# Fitting a minibinder to an acyl-CoA thioesterase

A leucine projects from a helix beside an open strand edge on our target, an acyl-CoA thioesterase from Bacteroidota. The starting design, a 64-residue minibinder, pairs its third strand with that edge and lays its helix over the leucine.

Target sequence: MKILYKPEIRFADIDSYGIVHNANFLIYFEQSRIRLFKEIAGGWDWSESGVLVARQEVNYKHPVRLGDELEIEVWVENLGRKSITCAYKAYISKGGEQILCAESSTVIVCYNNKSGNTIEVPGVWKTAIESLKLIRNSEHY

Starting binder: GEKETVQGPIRVIERTDKNGKPYRTLILQAEKDPDAAEDPETGKYYTTPQAFRKALAQAKKLMQ

This is the structural model for those sequences.
Amino acid sequence: MKILYKPEIRFADIDSYGIVHNANFLIYFEQSRIRLFKEIAGGWDWSESGVLVARQEVNYKHPVRLGDELEIEVWVENLGRKSITCAYKAYISKGGEQILCAESSTVIVCYNNKSGNTIEVPGVWKTAIESLKLIRNSEHY
Amino acid sequence: GEKETVQGPIRVIERTDKNGKPYRTLILQAEKDPDAAEDPETGKYYTTPQAFRKALAQAKKLMQ
């Protein structure tokens, strides 16, 4: 299964040169990760437990401008005992050609909101990740 | 070599690809965040929601 997200690029996202601020990609990647989790954790009680970011890496390869059609693909690169590594590629389309604008990874850790302790990745999440075939190796860093 | 700027959990690295084209890498590491929590079982670090939002704001300032 392929999880895609098209962020809405707004004037507030753009610098004085007409380019999306690099840091705004962190918000776009967060939004795409939410789309991924709607597929693997639909119906999950987020008031009880959730995820926290342990690490994020972004490589910025090509500028994105207002009016570009930005699309982000997100998948699972690695599934650990208490952690999930999400991977992303962000593209724009010009003249039928896709141009890679950014690639990223996020290591998230599962935790219980009330205890403040980390927990193992829920079994129902693992099952959904596997059944939806969301695991893919991100060798292009 | 590679030039980098570091502030707390945020590192920005100036890099060059195989064709000589420059690009930047942003890294956020909870391990380098003074506000991050440590998992007592594993010794690994993670950000709280508040610490993560602070780090995002720091990244916005470092990367115009």

Every structure and binding outcome here comes from computation, with no experimental measurement behind it. Each mutant is compared with the parent sequence, meaning the best design so far, and its changes carry forward only if it ranks better.

## 1. Leu56Asp

Leu56Asp is predicted to be very damaging. The original leucine, on the binder's helix, rests against target Leu26, whereas aspartate hardly reaches it and the binder shifts position. A charged side chain is probably a poor cover for this hydrophobic spot.

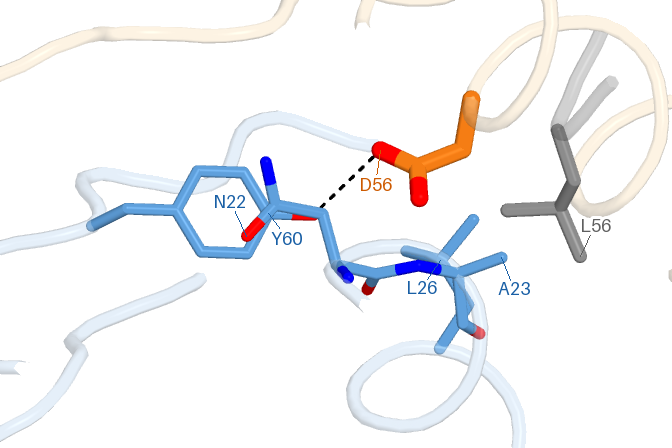
Leu56Asp, with the old binder laid onto the new pose, shows the old side chain in gray, the new in orange, and target Asn22, Ala23, Leu26 and Tyr60 in blue. Throughout, dashed lines are the polar contacts of just the one model drawn; only those that persist from model to model count as bonds in the text.

## 2. Gln58Ala

With Gln58Ala, predicted binding is essentially unchanged. Neither residue makes lasting contact with the target from this helix position, which may explain the tolerance. The parent sequence keeps glutamine.

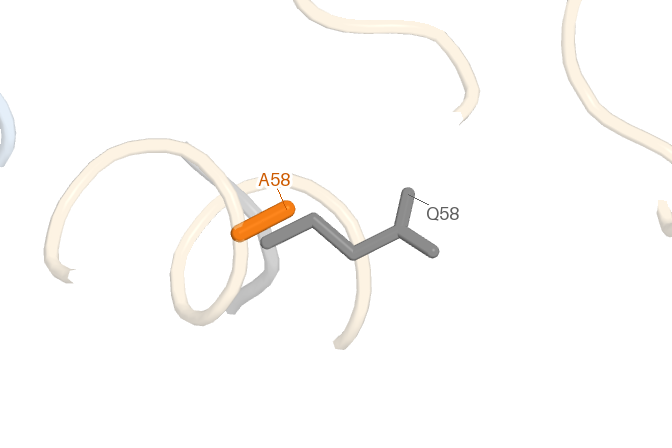
Gln58Ala is shown with no target residue near enough to draw.

## 3. Leu26Val and Ala30Arg

Together, Leu26Val and Ala30Arg rank far worse. Valine preserves the third strand's backbone hydrogen bond to target Val58, but leans on target Tyr60 instead of target Leu26. In the following loop, arginine loses alanine's backbone bond and snug fit with target Ala54. Either change could be responsible.

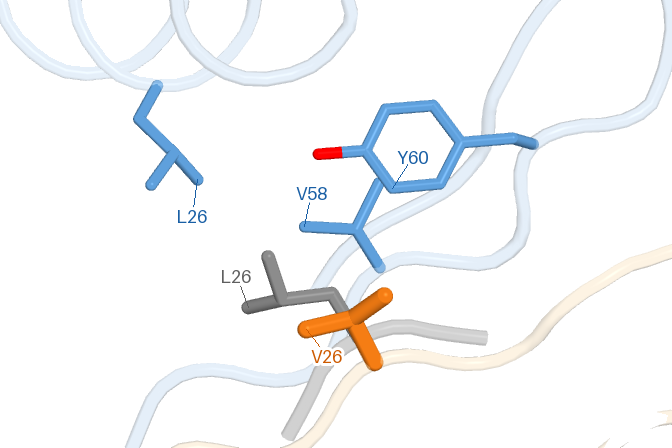
Leu26Val appears beside target Leu26, Val58 and Tyr60.

## 4. Ala37Ile

Ala37Ile improves predicted binding and joins the parent sequence. The contacts do not explain why, since neither residue consistently touches the target from the binder's fourth strand. Isoleucine generally suits strands, so it may steady the binder's fold.

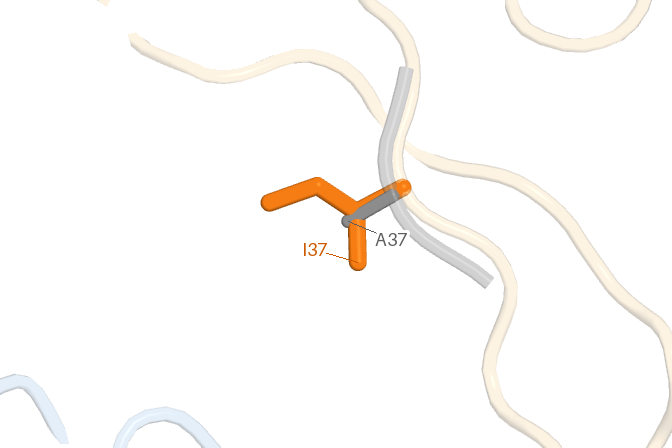
Ala37Ile is shown without target residues, as none lies close enough.

## 5. Gln29His

Predicted affinity decreases with Gln29His. At the end of the binder's third strand, glutamine only grazes target Ala54 and Arg55, while histidine settles against that arginine. The added contact leaves the poorer ranking unexplained.

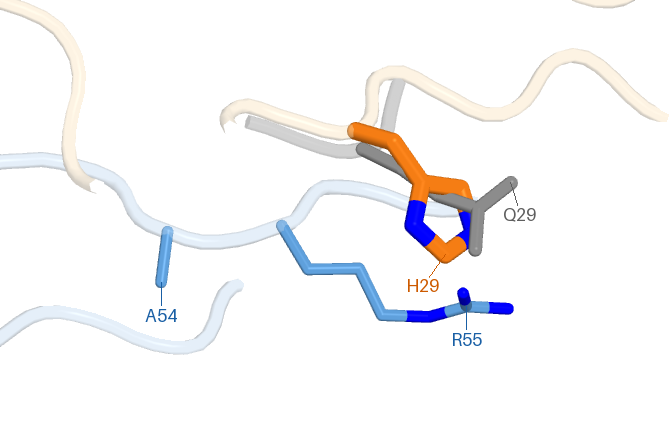
Gln29His appears with target Ala54 and Arg55.

## 6. Ala59Arg

Ala59Arg is predicted to be very harmful. The alanine on the binder's helix lightly brushes target Ala23 and Leu26, and there may be no room for a long, charged replacement. That remains a guess, because the mutant cannot be placed reliably on the target.

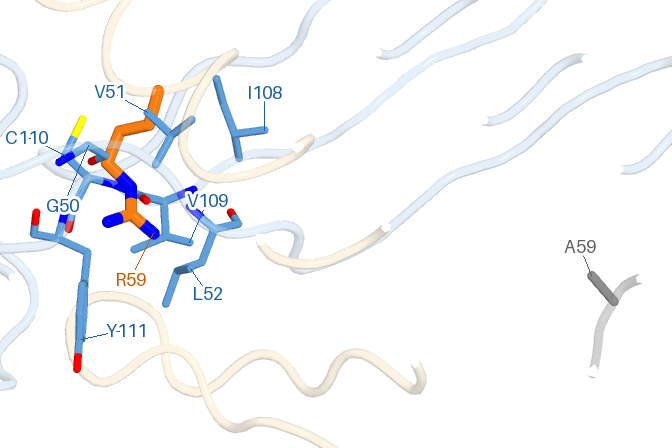
The Ala59Arg mutant is laid onto the earlier design's pose, with target Gly50 to Leu52 and Ile108 to Tyr111 drawn.

## 7. Leu26Asp

Leu26Asp sharply reduces predicted binding. Like valine earlier, aspartate keeps the backbone bond to target Val58 but trades contact with target Leu26 for target Tyr60. Binder Met63 also loses its packing. Strand pairing alone seems insufficient here, with a longer, nonpolar side chain needed to reach the target's helix.

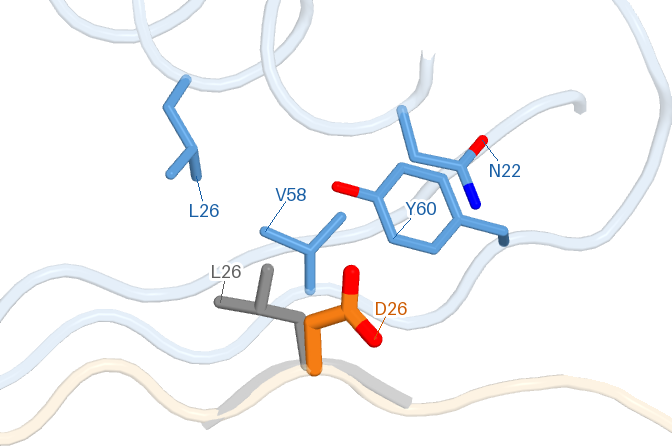
Leu26Asp is shown among target Asn22, Leu26, Val58 and Tyr60.

## 8. Leu26Met and Lys60Arg

The combination of Leu26Met and Lys60Arg is predicted to be advantageous, and both changes carry forward. Methionine, flexible and nonpolar, retains the contact with target Leu26 and the backbone bond to target Val58. On the binder's helix, arginine lies against target His21 and Ala23 as lysine did, though this model lacks lysine's hydrogen bond to target Asn24. Neither change can be credited alone.

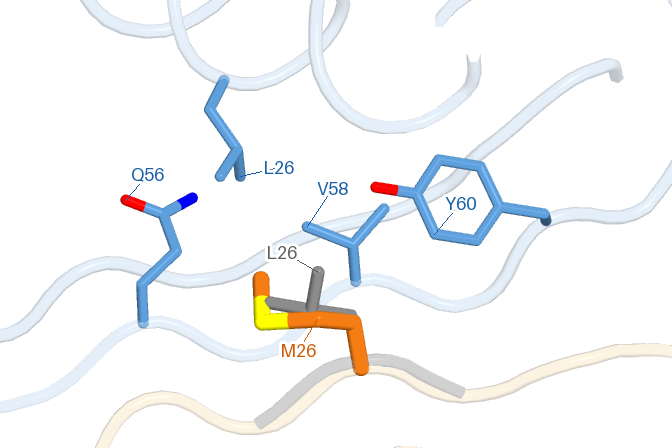
Leu26Met appears with target Leu26, Gln56, Val58 and Tyr60.

## 9. Ala30Asp

Ala30Asp ranks far worse. This binder loop position loses both its backbone bond and its packing with target Ala54, and binder Asp39 loses its salt bridge to target Lys82. As with the earlier arginine, a larger, charged residue may not fit where alanine sits close against the target's strand.

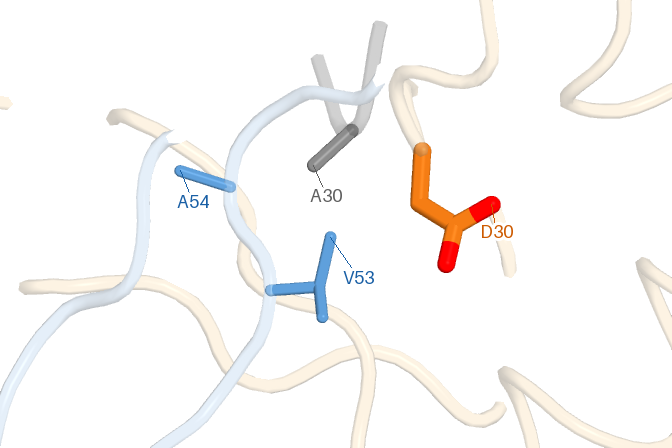
Ala30Asp is drawn beside target Val53 and Ala54.

## 10. Asp39Pro and Gln64Tyr

Predicted affinity decreases steeply with Asp39Pro and Gln64Tyr. Proline, in the fourth strand, still touches target Thr118 but cannot reproduce aspartate's hydrogen bond to it or the salt bridge to target Lys82. At the binder's tip, tyrosine gains packing against target Asp15 and His21 and a hydrogen bond to the latter. The losses plausibly outweigh these gains, although the changes are not tested separately.

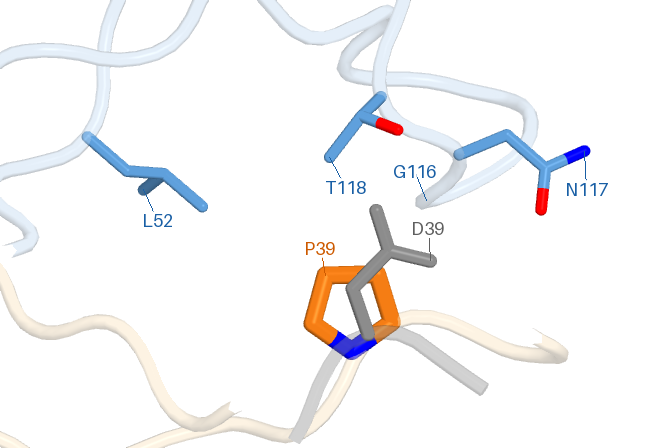
Asp39Pro, with the old binder laid onto the new pose, appears near target Leu52, Gly116, Asn117 and Thr118.

## 11. Tyr23Arg and Thr47Ser

Pairing Tyr23Arg with Thr47Ser is predicted to be harmful. Tyrosine on the third strand spans target Asn59 and Lys61, while arginine contacts only the lysine, adding a bond to its backbone. In the loop before the binder's helix, serine keeps the backbone pairing with target Val53 but drops threonine's additional hydrogen bond there. Both losses may contribute.

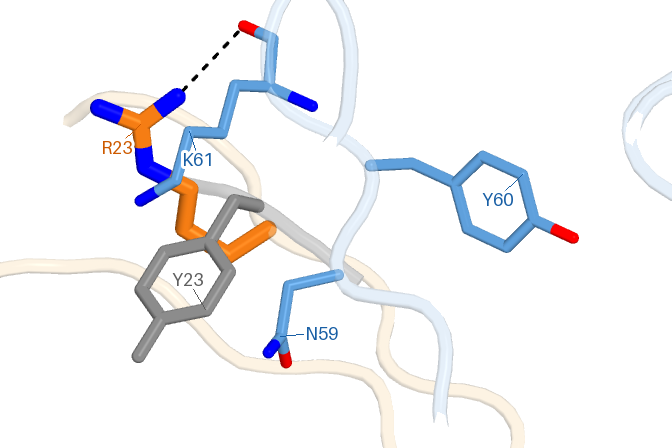
Tyr23Arg is shown with target Asn59, Tyr60 and Lys61.

## 12. Leu28Phe and Gln29Glu

Leu28Phe with Gln29Glu is predicted to be tolerated, ranking about level with the parent sequence. Phenylalanine keeps the third strand's backbone bond to target Gln56 and spreads over target Val53, Arg55 and Gln56. Glutamate forms a salt bridge with that arginine. These extra contacts bring no clear benefit, and neither change is kept.

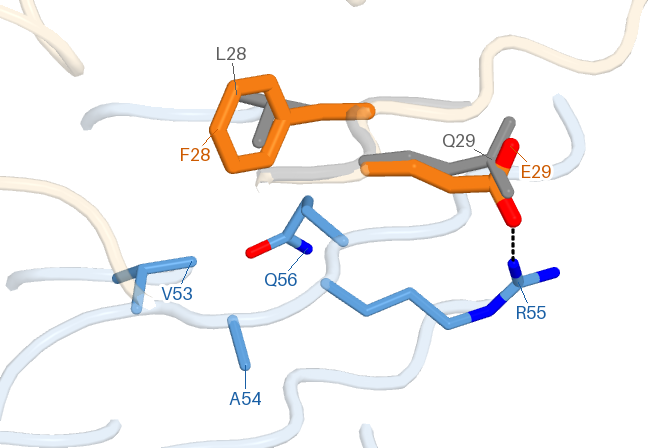
Leu28Phe and Gln29Glu appear alongside target Val53, Ala54, Arg55 and Gln56.

## 13. Leu56Ile

Predicted affinity increases with Leu56Ile, which enters the parent sequence. Both isomers rest on target Leu26, and binder Leu28 now also packs against target Gln56. Given the aspartate result, this helix position appears to need a hydrophobic residue, and isoleucine's branching may seat the binder more comfortably.

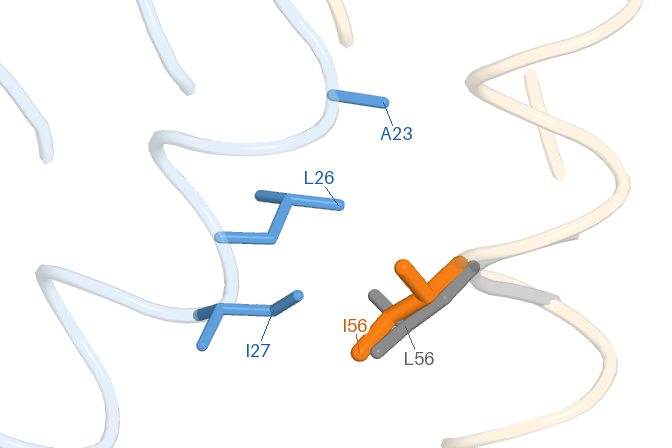
Leu56Ile is drawn with target Ala23, Leu26 and Ile27.

## 14. Glu41Gln and Arg53Asn

The mutant carrying Glu41Gln and Arg53Asn ranks far worse. In the parent sequence, the loop glutamate forms salt bridges with target Arg81 and Lys82, and the helix arginine pairs with target Glu30. The neutral replacements lose all of these, and binder Asp39 also parts from target Lys82. Charge pairing likely matters, though each site's share is unknown.

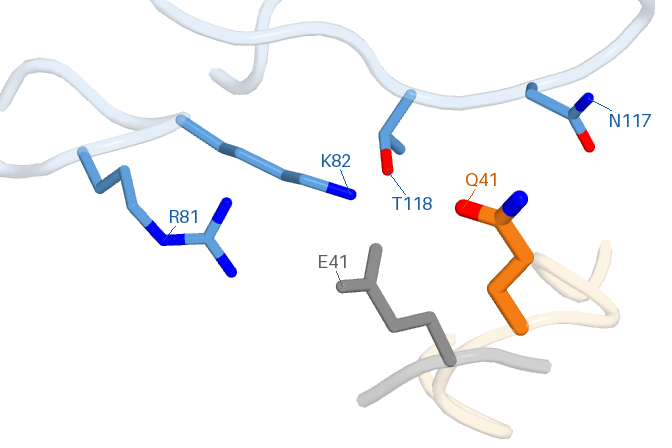
Glu41Gln appears near target Arg81, Lys82, Asn117 and Thr118.

## 15. Tyr23Leu and Glu41Ser

With Tyr23Leu and Glu41Ser, predicted binding is greatly reduced. Leucine gives up the aromatic ring's contacts with target Asn59 and Lys61, and the short, neutral serine cannot form salt bridges to target Arg81 and Lys82. This fits the earlier results at both binder positions without isolating either.

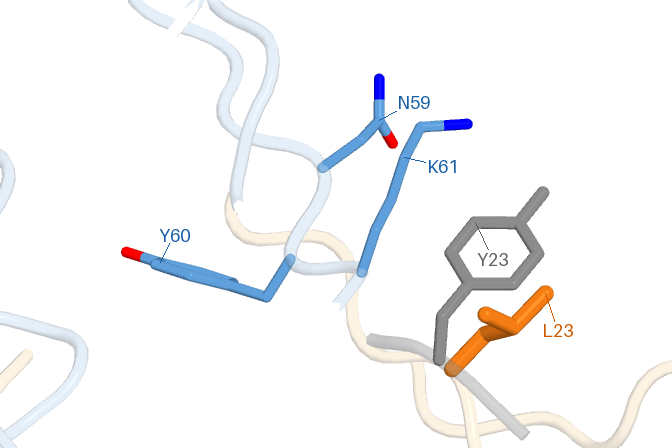
Tyr23Leu is shown beside target Asn59, Tyr60 and Lys61.

## 16. Thr47Tyr

Thr47Tyr is predicted to be damaging. Tyrosine maintains the backbone pairing with target Val53 and packs against it but, like serine, loses threonine's additional hydrogen bond. Threonine's branched shape may hold its hydroxyl just where the target's backbone can use it.

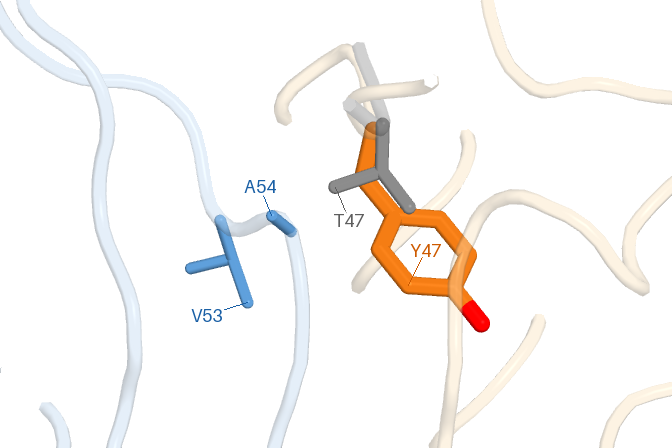
Thr47Tyr appears with target Val53 and Ala54.

## 17. Met26Leu and Phe52Tyr

Met26Leu plus Phe52Tyr leaves predicted binding about unchanged, so neither is adopted. Leucine still reaches target Leu26 and bonds to the backbone of target Val58, but lacks methionine's packing against that valine. On the binder's helix, tyrosine stays on target Val53 and adds a hydrogen bond to target Gln56. The changes may each be harmless, or they may offset one another.

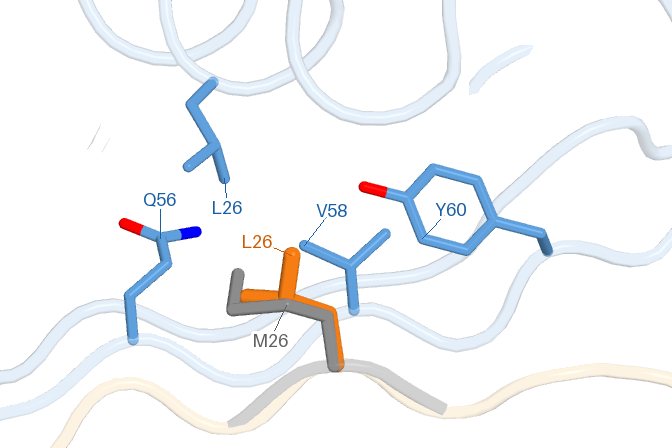
Met26Leu is drawn among target Leu26, Gln56, Val58 and Tyr60.

## 18. Tyr45His and Tyr46Arg

Tyr45His and Tyr46Arg together are predicted to be very harmful. In the binder's fifth strand, position 45 only skims target Ala54 with either residue. At position 46, tyrosine covers target Leu52, Ala54 and Thr118, while arginine touches target Leu52 and Val109. Salt bridges to target Arg81 and Lys82 are also lost, perhaps because the added positive charge disturbs them, though the histidine could contribute too.

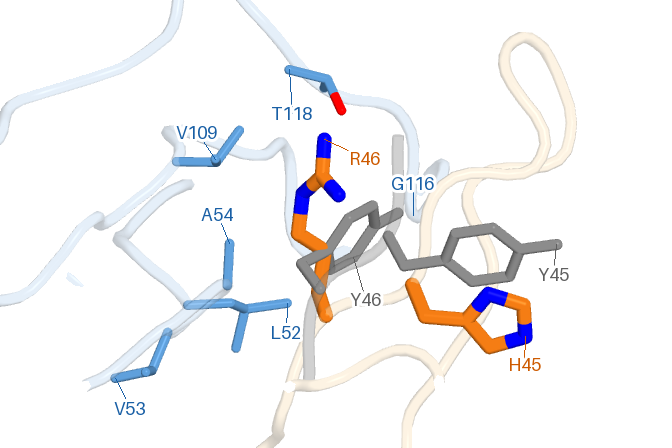
Tyr46Arg and Tyr45His appear with target Leu52, Val53, Ala54, Val109, Gly116 and Thr118.

## What this target wants from a binder

The best design is mutant 13, which carries Leu26Met, Ala37Ile, Leu56Ile and Lys60Arg. It ranks far better than the start, and its interface is predicted with confidence.

Final binder: GEKETVQGPIRVIERTDKNGKPYRTMILQAEKDPDAIEDPETGKYYTTPQAFRKAIAQARKLMQ

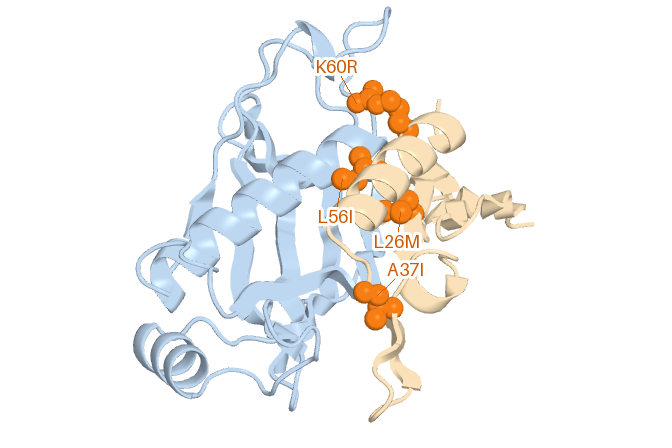
The final complex shows the target in pale blue, the binder in pale orange, and side chains that differ from the start as orange spheres.

The predictions favor a binder built on backbone pairing, with binder positions 24, 26, 28 and 30 bonding to target Tyr60, Val58, Gln56 and Ala54. A small alanine suits binder position 30, and threonine at 47 extends the hydrogen bonding to target Val53.

Around target Leu26, they favor nonpolar side chains: methionine or leucine at binder position 26, isoleucine at 56 and a compact alanine at 59. Away from the interface, isoleucine is preferred to alanine at binder position 37.

Evidence from paired changes also supports acidic residues at binder positions 39 and 41, facing the target's Arg81 and Lys82, and arginine at 53, opposite target Glu30. With the same caveat, tyrosines at binder positions 23 and 46 appear to provide useful broad packing.

The predictions argue against putting charge at binder positions 26, 30, 56 or 59, or removing the established salt bridges. Extra contacts are no guarantee of progress, since neither mutant that engages target Arg55 through a new residue at binder position 29 improves predicted binding.